The starting design is a nanobody (VHH) that sits against a helix-turn-helix protein from Alicyclobacillus, using all three CDR loops and part of its framework. Every structure and binding outcome described here is a computer prediction rather than a measurement.

Target sequence: MKLSLNVPVVKQFMQKKGWNERDLARHMGISYTTVYRAMRGQRGVGGLFVKKLMCVVGGDLALDDVVIDVTLLPGGNEIQDKG

Starting nanobody: QVQLQESGGGLVQAGGSLRLSCAVSGITISSASMYWYRQAPGKQRELVAIIFKSGNIMYADSAKGRFTISRDNTKNTVYLQMDNLKPEDTAVYYCNAIRNFREYWGQGTQVTVSS

Folding the sequences together gives this model.
């Protein structure tokens, strides 16, 4: 299992809190650079990152709301738009 | 297997209302977080509303006060009630589900709001 952030969901949580990415990093107790890269898909997210994120959001969001397994193909209809 | 089928789109005058439906098969929606996205021509797909499996709800700023997401677990169906529609709401609306770390997408339904 390789995990990435469900970025739209994390962004909505941050907007509801009035937080920027530095605020999220501060509340998670991790570096801004780690949050910056995870929010842009420039890194996968490890178990420690996920644990710290859930400490911040776990009252409002479940684990599978905030991460997606990138080794799984999307189900249902194709989401790619060929334009 | 898992299928999400949107319906209820169409042509409506500005100020009007539409109710979109997303009928789901292959998973139970009470065990999934359900999303509405929309995509206007030439624009990136954007989040509209979420109903989490917990029952908690979030709206994008563009939807607040005008749109209402809900679900009927008996019918395994998610709804988006859209009121006071504006031409800028014109888009293809997509139903999306996340369950057990996997995404599922519907094919979309067209909403066109004329002035």

Residues are numbered sequentially along each chain, without an antibody scheme. In CDR1, Ser33 hydrogen-bonds to target Asp65, while Tyr35 bonds to target Asn6 and touches Val9. In CDR2, Phe52 lies against target Val9, Leu61 and Asp65, and Lys53 forms a salt bridge with target Asp64. CDR3 rests Phe101 on target Leu63, Asp64 and Val67, and pairs its backbone with that of target Asp69 and Gly75.

Each step makes substitutions in the incumbent, the best nanobody so far.

## Step 1

What happens with Tyr59→Met + Phe101→Leu + Glu103→Gln + Tyr104→Gly?

Result: A predicted loss. The variant cannot be placed reliably, so its contacts are unknown. Removing the rings that meet target Leu63, Val67 and Gly75 may contribute, but no substitution can be singled out.

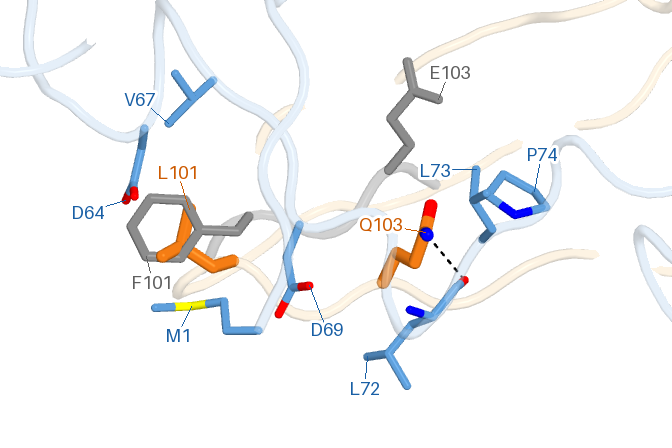
Phe101→Leu + Glu103→Gln, with old side chains in gray, new ones in orange, and target residues including Val67, Asp69 and Leu72 in blue. Throughout, dashed lines are the polar contacts of just the one model drawn; some don't hold up in repeat predictions, and the text doesn't count them.

## Step 2

How does Phe101→Val + Tyr104→Ser fare?

Result: Computed binding goes down, and no dependable pose emerges. Valine is hydrophobic but probably too short to cover target Leu63, Asp64 and Val67 as phenylalanine does, though serine could share the blame.

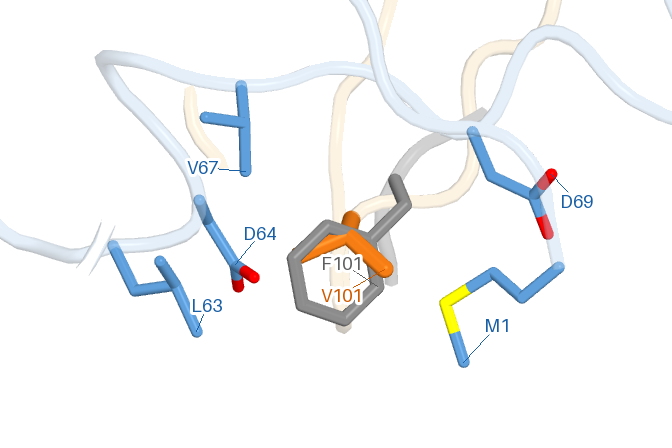
Phe101→Val beside target Leu63, Asp64 and Val67.

## Step 3

What does Asn100→Tyr + Phe101→Pro do?

Result: The modelled interface deteriorates, leaving the pose uncertain. Proline lacks a backbone NH and restricts the chain, which could disturb the pairing with target Asp69. Tyrosine adds bulk where asparagine only grazes target Asp64 and Leu72.

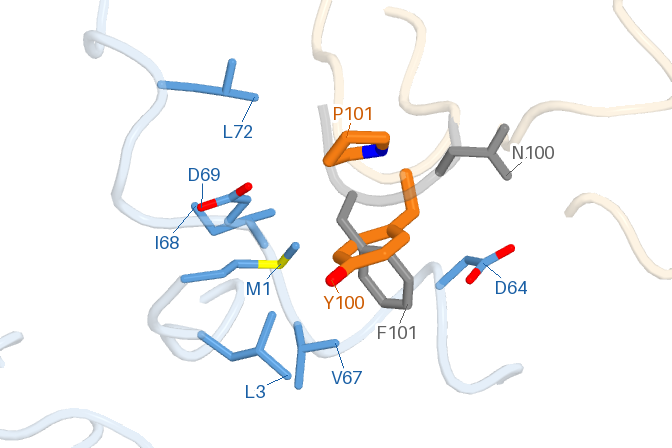
Asn100→Tyr + Phe101→Pro near target Asp64, Val67 and Asp69.

## Step 4

What follows from Phe52→Tyr + Glu103→Gln?

Result: A predicted gain, and this becomes the incumbent. Tyr52 keeps target Leu61 and Asp65 but loses Val9; Gln103 keeps target Ile68 but loses the backbone bond to Gly75. These contacts do not explain the gain. Shedding a negative charge near an acidic target surface is one possibility.

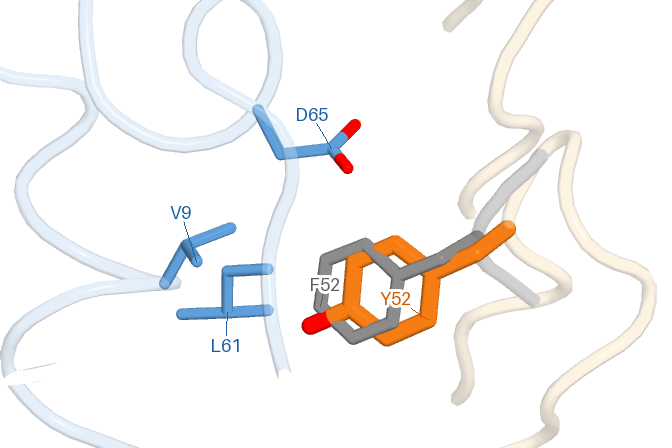
Phe52→Tyr with target Val9, Leu61 and Asp65.

## Step 5

How does the interface respond to Ser33→Thr + Tyr52→Val?

Result: Computed binding goes down sharply, with no trustworthy placement. Both original residues meet target Asp65, so adding a methyl beside the serine hydroxyl while removing the ring may unsettle that patch.

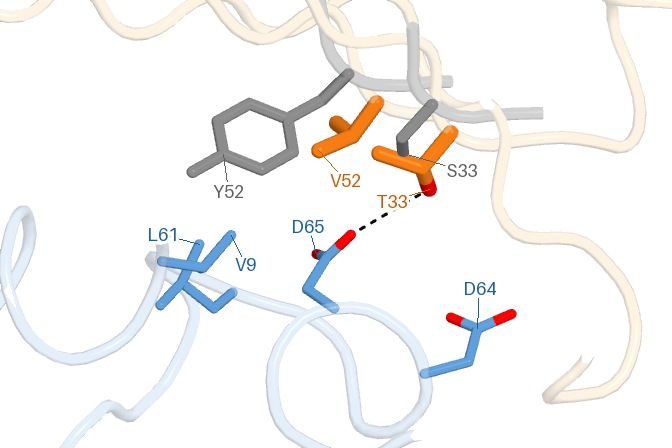
Ser33→Thr + Tyr52→Val near target Leu61 and Asp65.

## Step 6

What is the effect of Asn100→Tyr + Phe101→Trp?

Result: A large predicted loss. In the incumbent, the Asn100 backbone bonds to target Asp64, and Phe101 fits against target Leu63, Asp64, Val67 and Asp69. Larger side chains may crowd this site, although the new pose is too uncertain to tell.

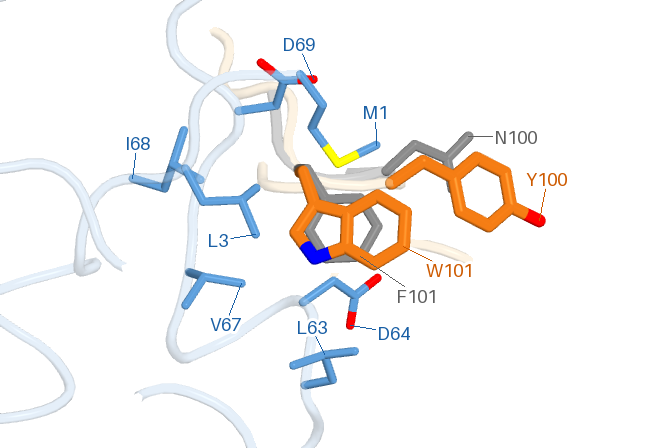
Asn100→Tyr + Phe101→Trp beside target Leu63, Asp64 and Val67.

## Step 7

Does Ser33→Tyr + Tyr52→Lys help or hurt?

Result: The pair is computed to be strongly unfavorable and yields no reliable pose. Lysine might seem suited to target Asp65, but it sacrifices the ring against Leu61, and tyrosine probably cannot reproduce serine's short reach to Asp65.

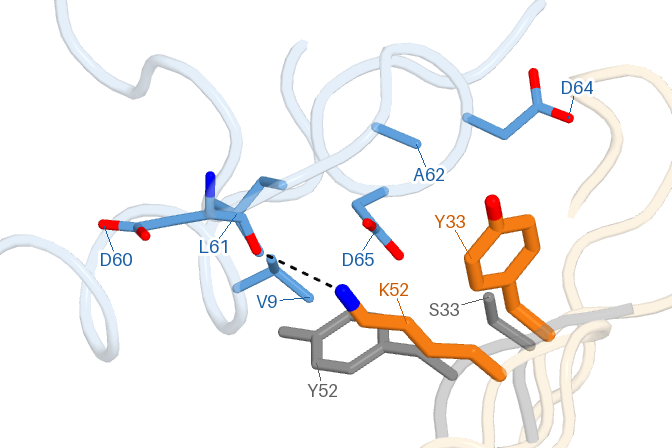
Ser33→Tyr + Tyr52→Lys near target Leu61, Asp64 and Asp65.

## Step 8

What comes of Ile50→Leu + Tyr104→Gln?

Result: This is expected to reduce affinity. Ile50 only brushes target Val9, Tyr104 has no consistent partner in the incumbent, and the variant's placement is unclear, so contacts offer no explanation.

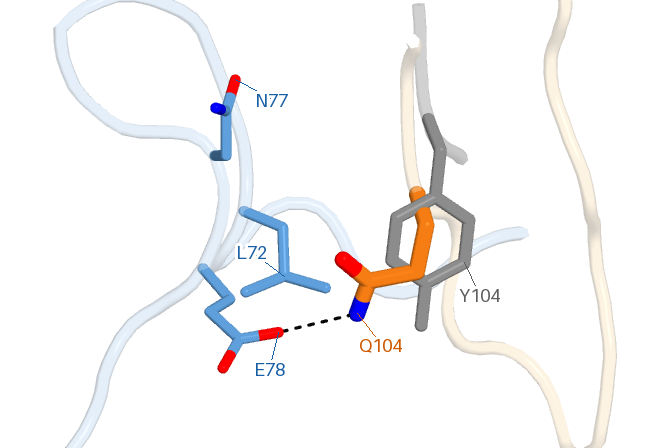
Tyr104→Gln with target Leu72, Asn77 and Glu78.

## Step 9

How does Tyr35→Phe + Tyr104→Leu compare?

Result: The modelled interface improves, and both substitutions carry forward. Without the hydroxyl, Phe35 loses the bond to target Asn6 but retains Val9, while Leu104 settles against target Gly75. The nanobody shifts: Met58 reaches target Lys16, and Gln103 and Trp105 gain backbone bonds to Gly75, while Ile98 and Asn100 release target Ile68 and Asp64, respectively. Better backbone pairing may underlie the gain, through either substitution.

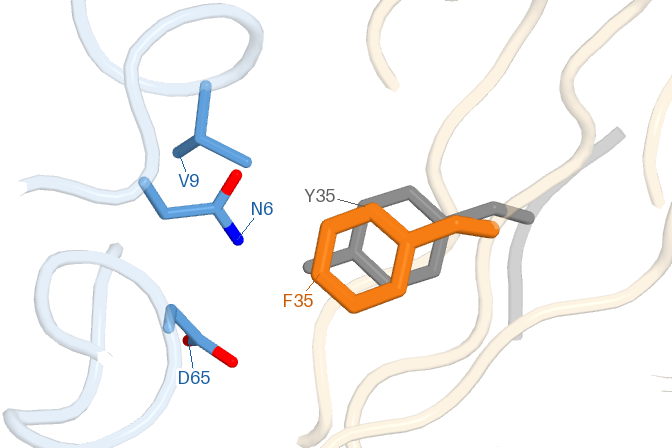
Tyr35→Phe beside target Asn6, Val9 and Asp65.

## Step 10

What does Ile50→Gln do alone?

Result: Computed binding goes up, giving a new incumbent. Glutamine lies against target Gln12, which isoleucine only skims, plausibly because it reaches farther. Binder Leu47 gains target Val9 and Trp105 gains target Glu78, although binder Met58 and Tyr59 lose their hold on Gln12.

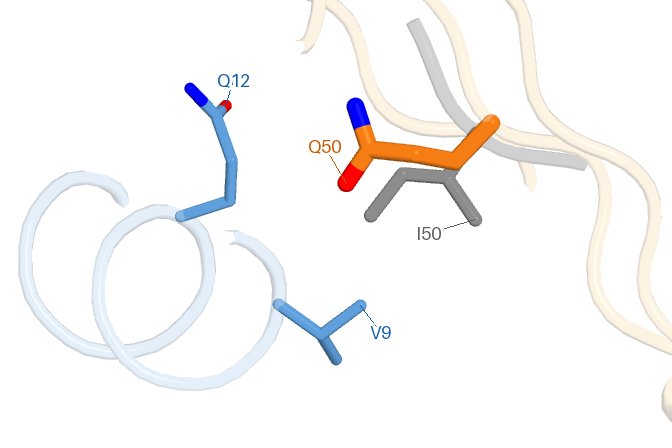
Ile50→Gln with target Val9 and Gln12.

## Step 11

What about Tyr52→Val by itself?

Result: The modelled interface deteriorates markedly. Valine retains target Leu61 but not Val9 or Asp65. The pose shifts, trading hydrogen bonds to target Leu73, Gly75 and Asn77 for new ones to Gln12 and Asp64. With these neighbors, the ring appears to help position distant parts of the nanobody.

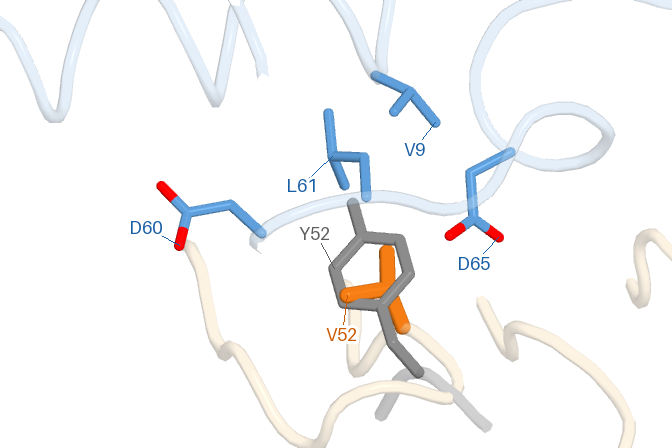
Tyr52→Val near target Val9, Leu61 and Asp65.

## Step 12

Which way does Lys53→His + Gln103→Ile move the prediction?

Result: It is expected to reduce affinity greatly, and the pose is unresolved. Mostly neutral histidine would be a poor replacement in the salt bridge to target Asp64. Branched isoleucine might also disturb the backbone pairing with target Gly75.

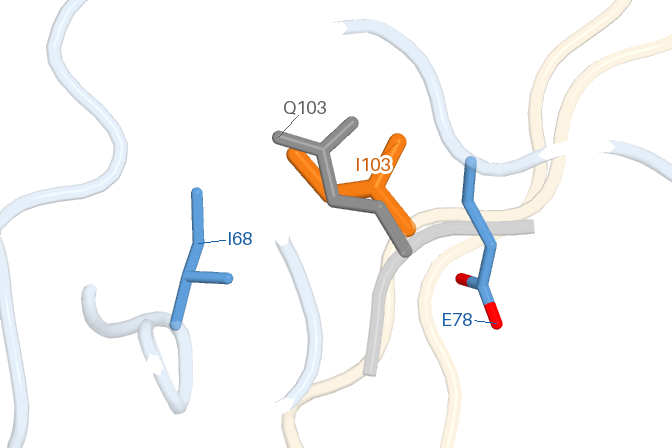
Gln103→Ile with target Ile68 and Glu78.

## Step 13

What happens on restoring the starting residues with Tyr52→Phe + Gln103→Glu?

Result: A large predicted loss. Both positions keep their partners, and modest rearrangements around target Gln12 and Phe13 do not readily explain it. As in step 4, tyrosine with glutamine is the preferred pair, but the hydroxyl's role cannot be separated from that of charge.

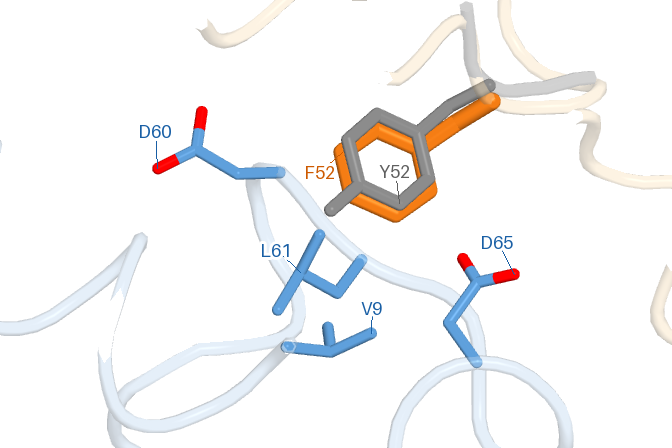
Tyr52→Phe beside target Val9, Leu61 and Asp65.

## Step 14

How does Tyr52→His fare?

Result: It is computed to be unfavorable. Histidine keeps target Leu61 and Asp65 and adds a hydrogen bond to the latter, but loses Val9. Binder Gln50 also exchanges its snug contact with target Gln12 for a hydrogen bond. The new polar bonds apparently do not repay the lost packing.

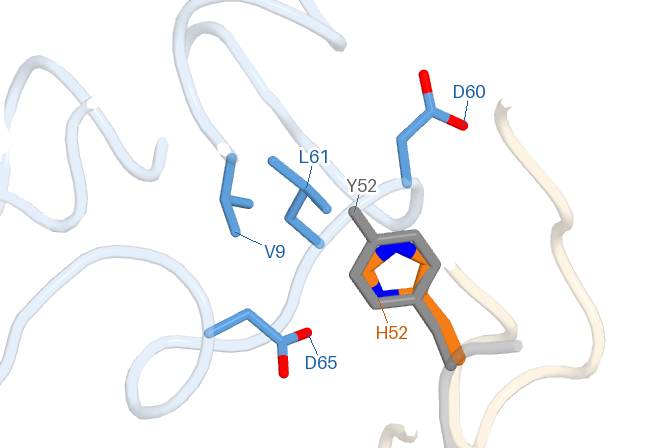
Tyr52→His with target Val9, Leu61 and Asp65.

## Step 15

What follows from Phe35→Tyr + Gln50→Ile + Tyr52→Val + Ser54→Asn?

Result: The combination is expected to enhance affinity and becomes the incumbent. Tyr35 now hydrogen-bonds to target Asp65, and Ile50 contacts target Val9 and Gln12. Val52 touches only target Leu61. Whereas Ser54 merely grazes target Asp60, Asn54 bonds to the backbone of target Gly59, as does binder Asn56. Binder Met58 adds target Gln12 and Asp60.

Valine alone is costly in step 11. Here its neighbors may compensate by covering Val9 and Asp65, though no single substitution can be credited.

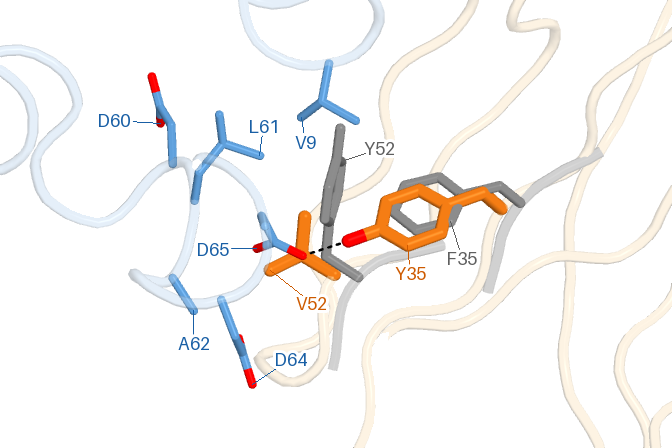
Phe35→Tyr + Tyr52→Val near target Val9, Leu61 and Asp65.

## Step 16

What is the effect of Lys53→His + Met58→Leu?

Result: Computed binding goes down. His53 still touches target Ala62 but forfeits the Asp64 salt bridge, and Leu58 keeps target Gln12, Lys16 and Leu61 but misses Asp60. Distant hydrogen bonds to target Leu73, Gly75 and Asn77 also vanish. Lysine's charge and methionine's reach may both matter.

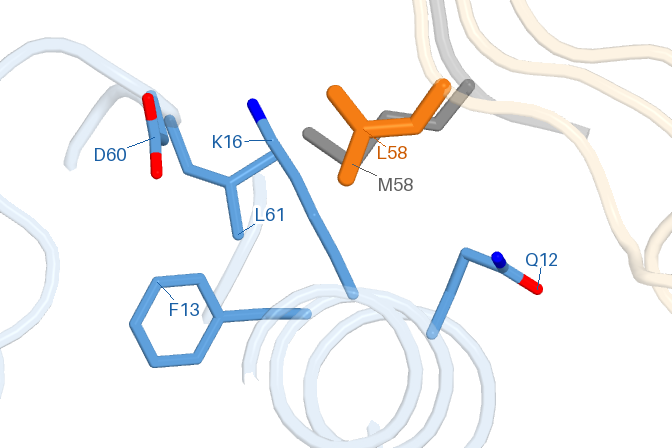
Met58→Leu beside target Gln12, Lys16, Asp60 and Leu61.

## Step 17

Does Tyr35→Asp + Ile50→Gly help or hurt?

Result: The modelled interface deteriorates severely, and no credible pose remains. The pair probably strips hydrophobic cover from target Val9 while replacing a hydrogen-bond donor to Asp65 with a repelling charge.

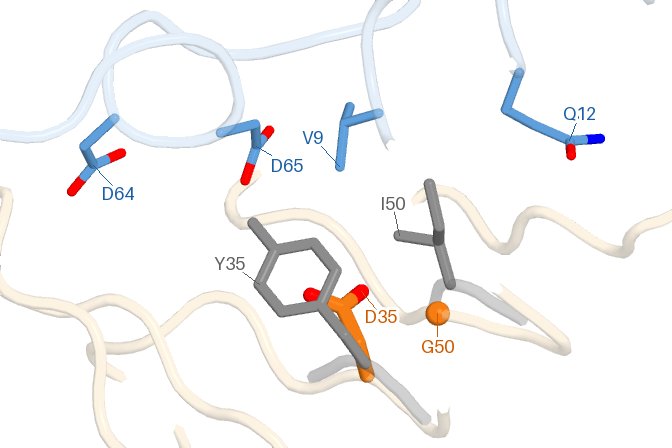
Tyr35→Asp + Ile50→Gly with target Val9, Gln12 and Asp65.

## Step 18

How does Val52→Leu + Met58→Thr compare?

Result: The predicted loss is large. Leu52 still meets target Leu61, but Thr58 keeps only target Gln12, losing Lys16, Asp60 and Leu61. The asparagine bonds to target Gly59 disappear too. Threonine may be too short, or leucine may displace CDR2.

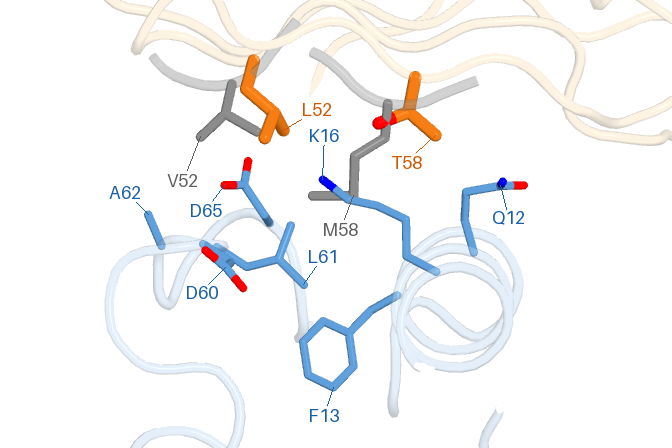
Val52→Leu + Met58→Thr near target Gln12, Lys16 and Leu61.

## Step 19

What comes of Val52→Phe + Asn54→Ser + Phe101→Leu + Leu104→Tyr?

Result: Computed binding goes down steeply, and the variant has no settled placement. It removes the amide that bonds to target Gly59 and the ring that spans target Met1, Leu63, Asp64 and Val67 through Asp69. Either could matter, as could the added bulk at binder positions 52 and 104.

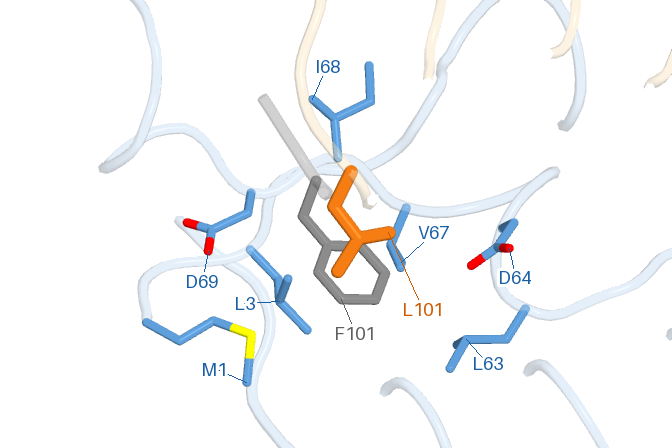
Phe101→Leu among target Met1, Leu63, Val67 and Ile68.

## The design and its lessons

The best design is the incumbent from step 15, with a large predicted gain over the start and a confidently modelled interface. Its net substitutions are Phe52→Val + Ser54→Asn + Glu103→Gln + Tyr104→Leu.

Final sequence: QVQLQESGGGLVQAGGSLRLSCAVSGITISSASMYWYRQAPGKQRELVAIIVKNGNIMYADSAKGRFTISRDNTKNTVYLQMDNLKPEDTAVYYCNAIRNFRQLWGQGTQVTVSS

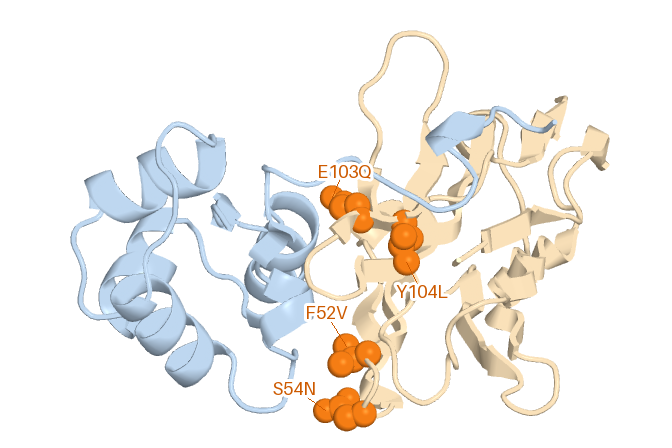
The final complex, with the target pale blue, the binder pale orange, and side chains that differ from the start as orange spheres.

In CDR3, the predictions favor phenylalanine at 101, spread over the patch around target Leu63 and Val67. Every replacement there accompanies a predicted loss, though none is tested alone. Binder Arg102 through Trp105 follow the target loop from Leu72 to Glu78, largely through backbone hydrogen bonds, with neutral Gln103 and aliphatic Leu104 in the favored combinations.

In CDR1 and CDR2, they favor hydroxyls at Ser33 and Tyr35 for target Asp65, positive Lys53 for target Asp64, and amides at Asn54 and Asn56 for the target Gly59 backbone. Hydrophobic Ile50 covers target Val9 and Gln12, and long, flexible Met58 stretches from Gln12 to Leu61. Binder position 52 meets target Leu61, and its preferred size depends on its neighbors: tyrosine alongside Phe35 and Gln50, valine alongside Tyr35, Ile50 and Asn54.

The predictions disfavor combinations that add negative charge near this acidic surface, enlarge binder residue 33 or 100, shorten Met58, or remove the Lys53 salt bridge. They also disfavor giving up a ring's contacts unless other residues take them over.